A nanobody against a DUF4254 domain-containing protein

The surface that the nanobody covers on its target, a DUF4254 domain-containing protein from Gemmatimonadota, is almost entirely helical and mixes aliphatic and aromatic side chains with charged ones. All structures described here are predicted, and every verdict on binding is computed from them rather than measured.

Target sequence: MAETVGSLADKLSIVELKIYHMQEQADRADADAEFRARCLDRLSVLRAQRDDLAEELTTLLADVASGRVVPKVYRQFKMYNDPQYRAPS

Starting nanobody: QVQLQESGGGLVQPGGSLRLSCIASGRTSGLLAMGWFRQVPGKERTFVSGIGLGLGSTYYVNSVKGRFTISRDRAKNTVYLQMNSLKPEDTAVYYCAAHSFSERKTYWGQGTQVTVSS

Numbering is sequential along each chain, not an antibody scheme. The nanobody's CDR2 meets target Asp10, CDR1 lies against Ser13 and Ile14, and CDR3 covers Glu16, Leu17 and Tyr20, while the framework reaches His21 and its surroundings. Each round mutates the reference, meaning the best design so far.

Round 1 makes Gly50Tyr in CDR2, where the glycine only grazes target Ile14. With tyrosine in place, predicted binding falls sharply. No reliable pose emerges, which suggests that there is too little room for a ring.

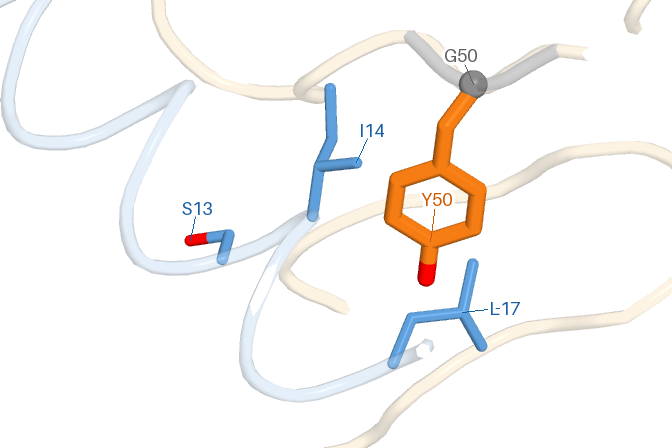
Gly50Tyr overlaid on the reference pose near target Ser13, Ile14 and Leu17, with the old residue gray, the new one orange and the target blue. Throughout, dashed lines are the polar contacts of just the one model drawn; the discussion ignores those that don't recur across predictions.

Round 2 tests Ala97Leu in CDR3, whose methyl group lightly touches target Leu17. The predicted consequence for complex formation is a large loss. The variant cannot be placed with confidence. Two leucines can pack well together, but probably only in a wider gap than this.

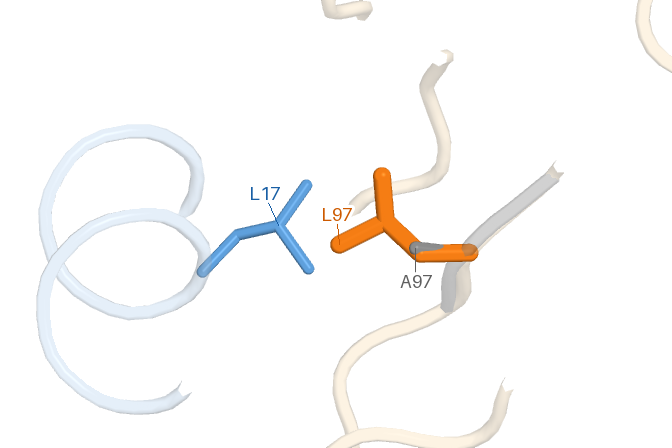
Ala97Leu overlaid on the reference pose beside target Leu17.

Round 3 introduces Gly35Arg in CDR1, also in marginal contact with target Leu17. This binder is expected to be much looser than the reference. Its pose is uncertain, plausibly because a long, charged side chain would be buried against a hydrophobic one.

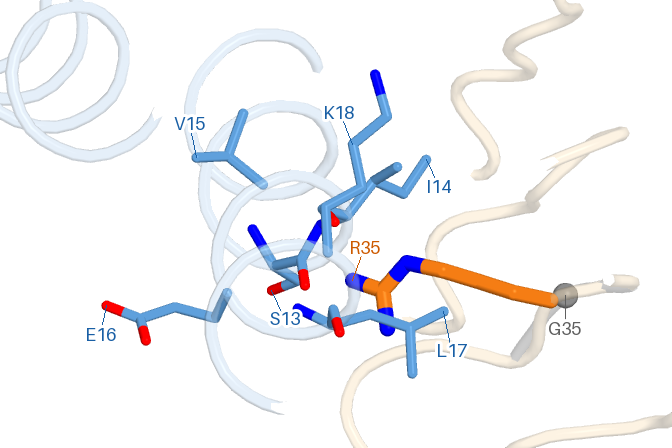
Gly35Arg overlaid on the reference pose along target residues Ser13 to Lys18.

Round 4 makes His99Tyr in CDR3, where the histidine rests against target Glu16, Leu17 and Tyr20. The computation gives weaker binding, so the starting design remains the reference. There are no dependable new contacts to inspect, though the larger ring may fit poorly.

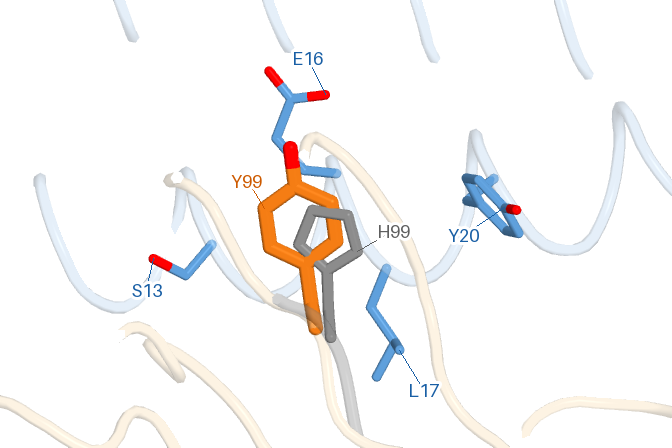
His99Tyr with target Ser13, Glu16, Leu17 and Tyr20.

Round 5 tests Ser57Thr in CDR2. The serine lies against target Asp10 and hydrogen-bonds to it through both backbone and side chain. With threonine in place, predicted binding rises, and this variant becomes the reference. Threonine keeps those interactions and also touches target Lys11. Its extra methyl group probably adds packing while leaving the hydroxyl available to the aspartate.

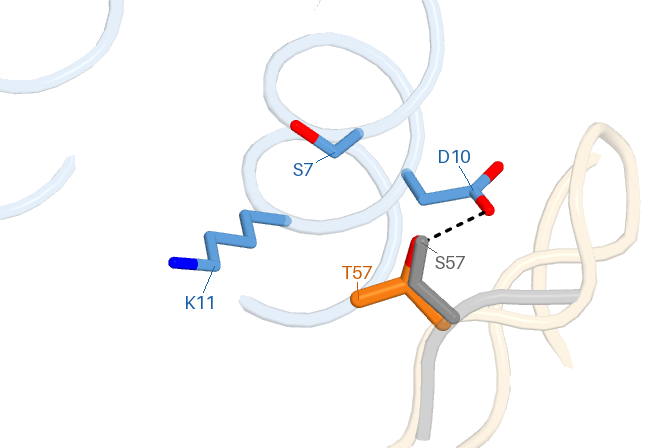
Ser57Thr with target Ser7, Asp10 and Lys11.

Round 6 makes Thr57Gln, replacing the residue that now meets target Asp10 and Lys11. The modelled result is a large loss of binding, with no trustworthy pose. Glutamine can donate hydrogen bonds too, but its amide probably sits too far from the backbone to stand in for the hydroxyl.

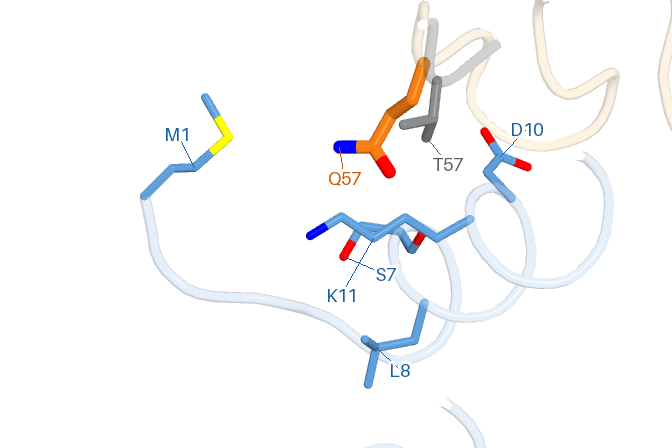
Thr57Gln with nearby target residues, including Ser7, Asp10 and Lys11.

Round 7 introduces Gly52Trp in CDR2, at a glycine that brushes target Asp10 and Ile14. The nanobody is predicted to hold far more loosely than the reference. Its placement is unresolved, and the bulky indole may force the loop away from the helix.

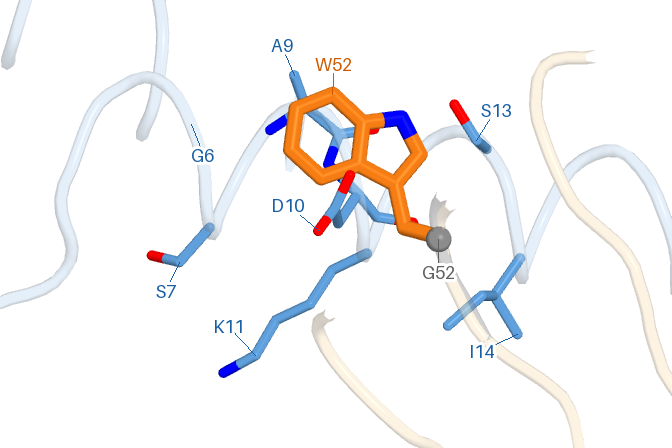
Gly52Trp overlaid on the reference pose near target Ser7, Asp10, Lys11 and Ile14.

Round 8 tests Gly56Ala in CDR2, where the backbone hydrogen-bonds to target Asp10. Computed binding is essentially unaltered, and the reference keeps its glycine. Alanine makes the same backbone bond, so its methyl group seems to be tolerated without contributing.

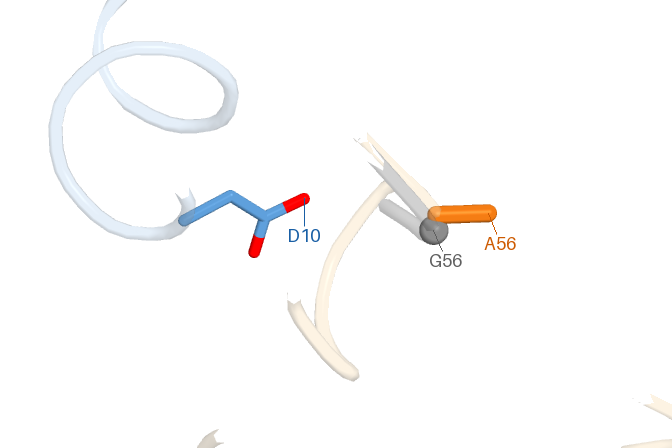
Gly56Ala beside target Asp10.

Round 9 returns to the glycine next to target Ile14 with Gly50Leu. With leucine there, predicted binding drops steeply. No convincing complex forms in the model, although leucine suits isoleucine chemically, which points to size as the obstacle.

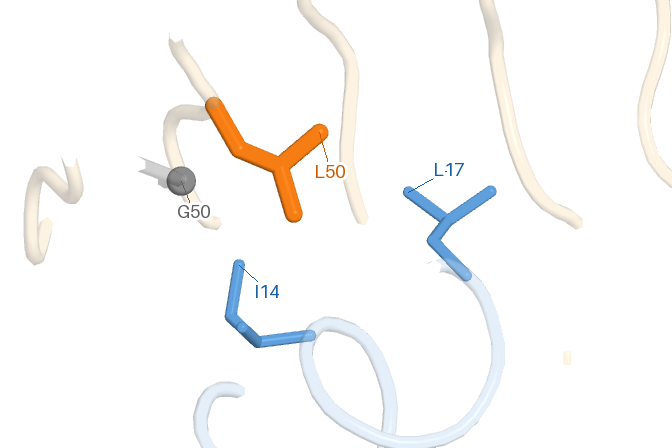
Gly50Leu with target Ile14 and Leu17.

Round 10 makes Leu55Asp in CDR2. The leucine covers target Gly6, and its backbone hydrogen-bonds to Asp10. The predicted effect on complex formation is a heavy loss, and the pose becomes unreliable. Aspartate probably gives up the nonpolar cover while bringing a like charge close to target Asp10.

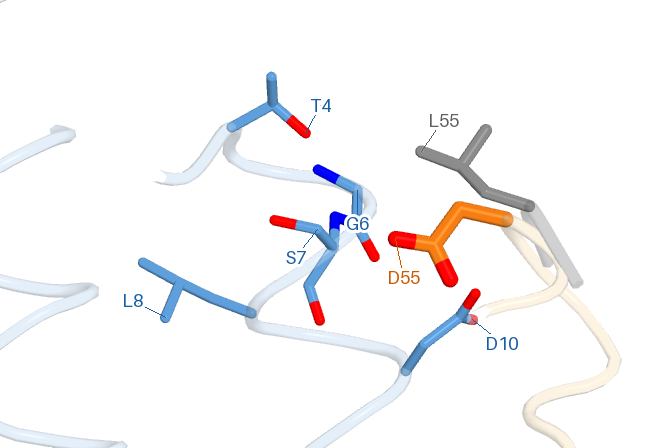
Leu55Asp overlaid on the reference pose near target Thr4, Gly6, Ser7 and Asp10.

Round 11 tests His99Phe, again replacing the histidine against target Glu16, Leu17 and Tyr20. The binder is expected to be far looser than the reference and has no well-defined pose. Together with the tyrosine result, this suggests that a six-membered aromatic ring fits badly here, with or without a hydroxyl.

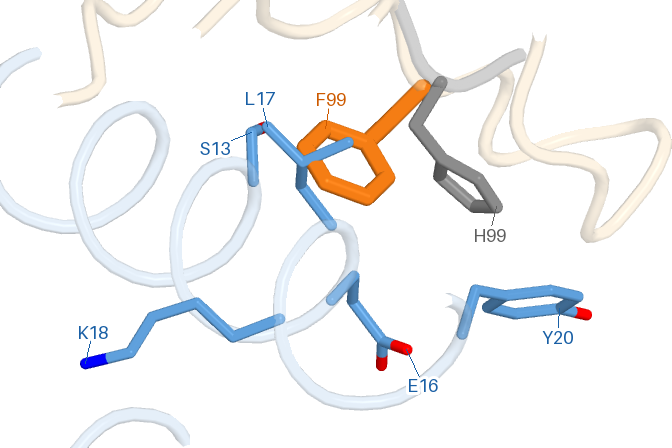
His99Phe overlaid on the reference pose near target Glu16, Leu17 and Tyr20.

Round 12 introduces Gly56Lys at the glycine whose backbone bonds to target Asp10. The computation gives much weaker binding. A lysine near an aspartate might seem attractive, and without a credible pose the contacts offer no explanation. The long side chain may disturb the loop in a way that alanine does not.

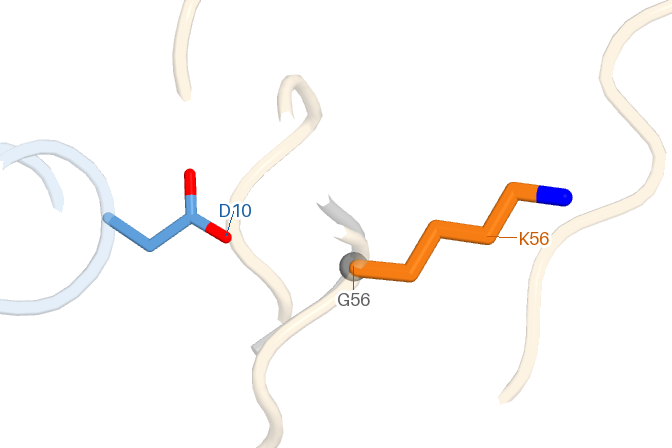
Gly56Lys beside target Asp10.

Round 13 makes Ala33Glu in CDR1, where the alanine sits against target Ser13 and Ile14. With glutamate in place, predicted binding falls a long way. The model settles on no firm arrangement, perhaps because the carboxylate is crowded, shielded from water and close to target Asp10.

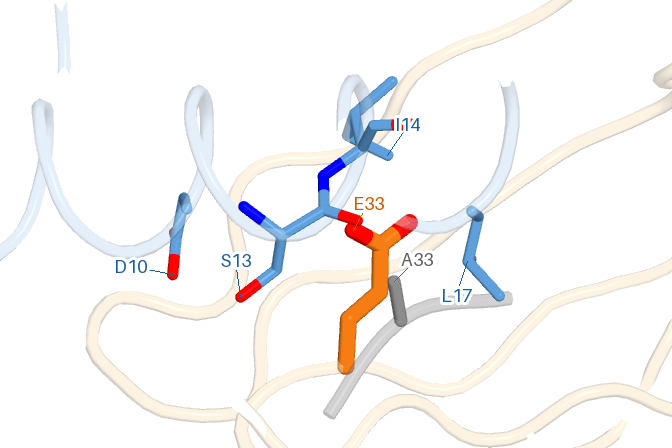
Ala33Glu with target Asp10, Ser13, Ile14 and Leu17.

Round 14 tests His99Leu at the histidine facing target Glu16, Leu17 and Tyr20. The predicted consequence is a gain, and the variant, which retains Thr57, becomes the reference. Leucine touches the same residues, so its partners alone do not explain the change. A branched aliphatic group may fit them better than any of the rings tried, and it should cost less to bury than histidine.

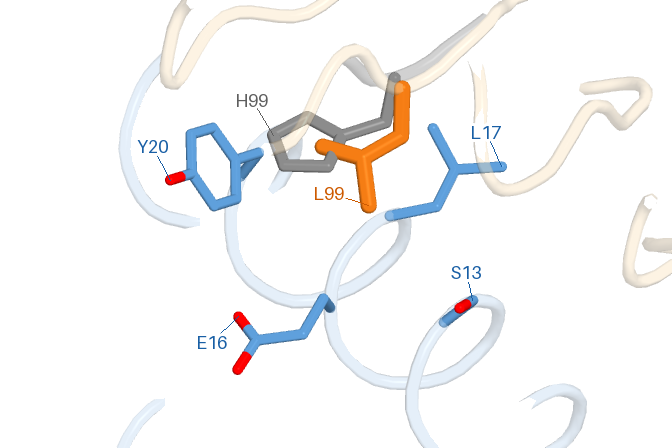
His99Leu with target Ser13, Glu16, Leu17 and Tyr20.

Round 15 introduces Arg104Val in CDR3, where the arginine leans on target Tyr20. This binder is predicted to be much looser than the reference. Valine still touches Tyr20, so the cause is not evident from the contacts. Arginine's reach, or the attraction between its cation and the aromatic ring, may be what is missing.

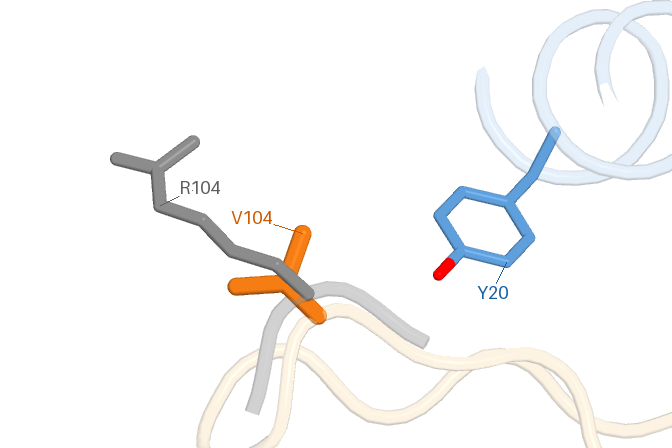
Arg104Val beside target Tyr20.

Round 16 makes Gly50Asp at the glycine that skims target Ile14. Computed binding is far weaker, and no secure pose is found. Burying a charge may add a penalty, but aromatic, aliphatic and acidic replacements all fare badly, so lack of space is the simplest inference.

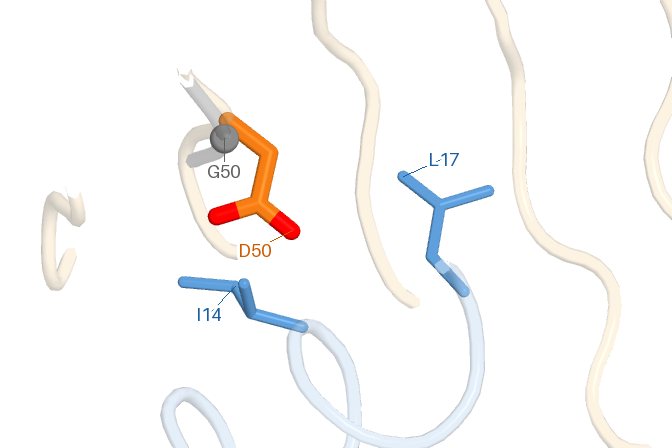
Gly50Asp overlaid on the reference pose near target Ile14 and Leu17.

The best design overall is that of round 14, carrying Ser57Thr and His99Leu. Its interface is modelled with confidence, and its predicted binding is far better than that of the starting nanobody.

Final nanobody: QVQLQESGGGLVQPGGSLRLSCIASGRTSGLLAMGWFRQVPGKERTFVSGIGLGLGTTYYVNSVKGRFTISRDRAKNTVYLQMNSLKPEDTAVYYCAALSFSERKTYWGQGTQVTVSS

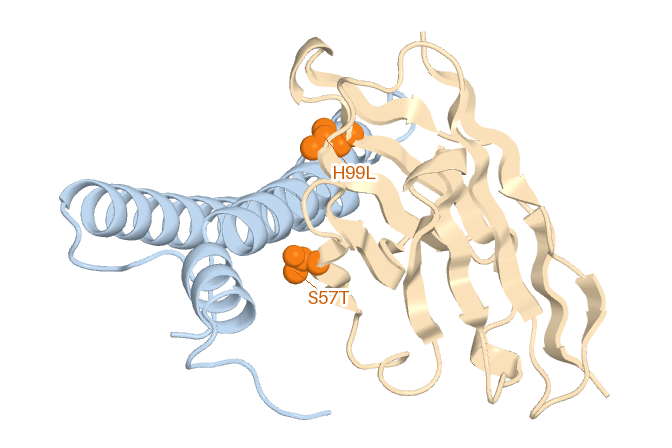
The final complex, with the target pale blue, the nanobody pale orange and the side chains from Ser57Thr and His99Leu as orange spheres.

The predictions favor a binder that surrounds target Asp10 with hydrogen bonds from the backbone of residues 54 to 57 and from a short hydroxyl side chain at 57, where threonine does best among those tried. They favor leucine over aspartate at 55, leucine at 99 against target Glu16, Leu17 and Tyr20, and arginine over valine at 104. The framework also carries the modelled interface, although no round tests it. Its Phe37 and Phe47 pack along the target helix from Ile14 to His21, its Arg45 and Trp108 hydrogen-bond to target His21 and Glu24 respectively, and its Glu44 forms a salt bridge with target Arg42.

Where the nanobody passes over target Ile14 and Leu17, the predictions favor keeping Ala33, Gly35, Gly50, Gly52 and Ala97 small, since light contact there appears to mark a close fit with little space to fill. They disfavor bulky or charged replacements at those positions, an acid at 55, lysine at 56, glutamine at 57, and phenylalanine or tyrosine at 99.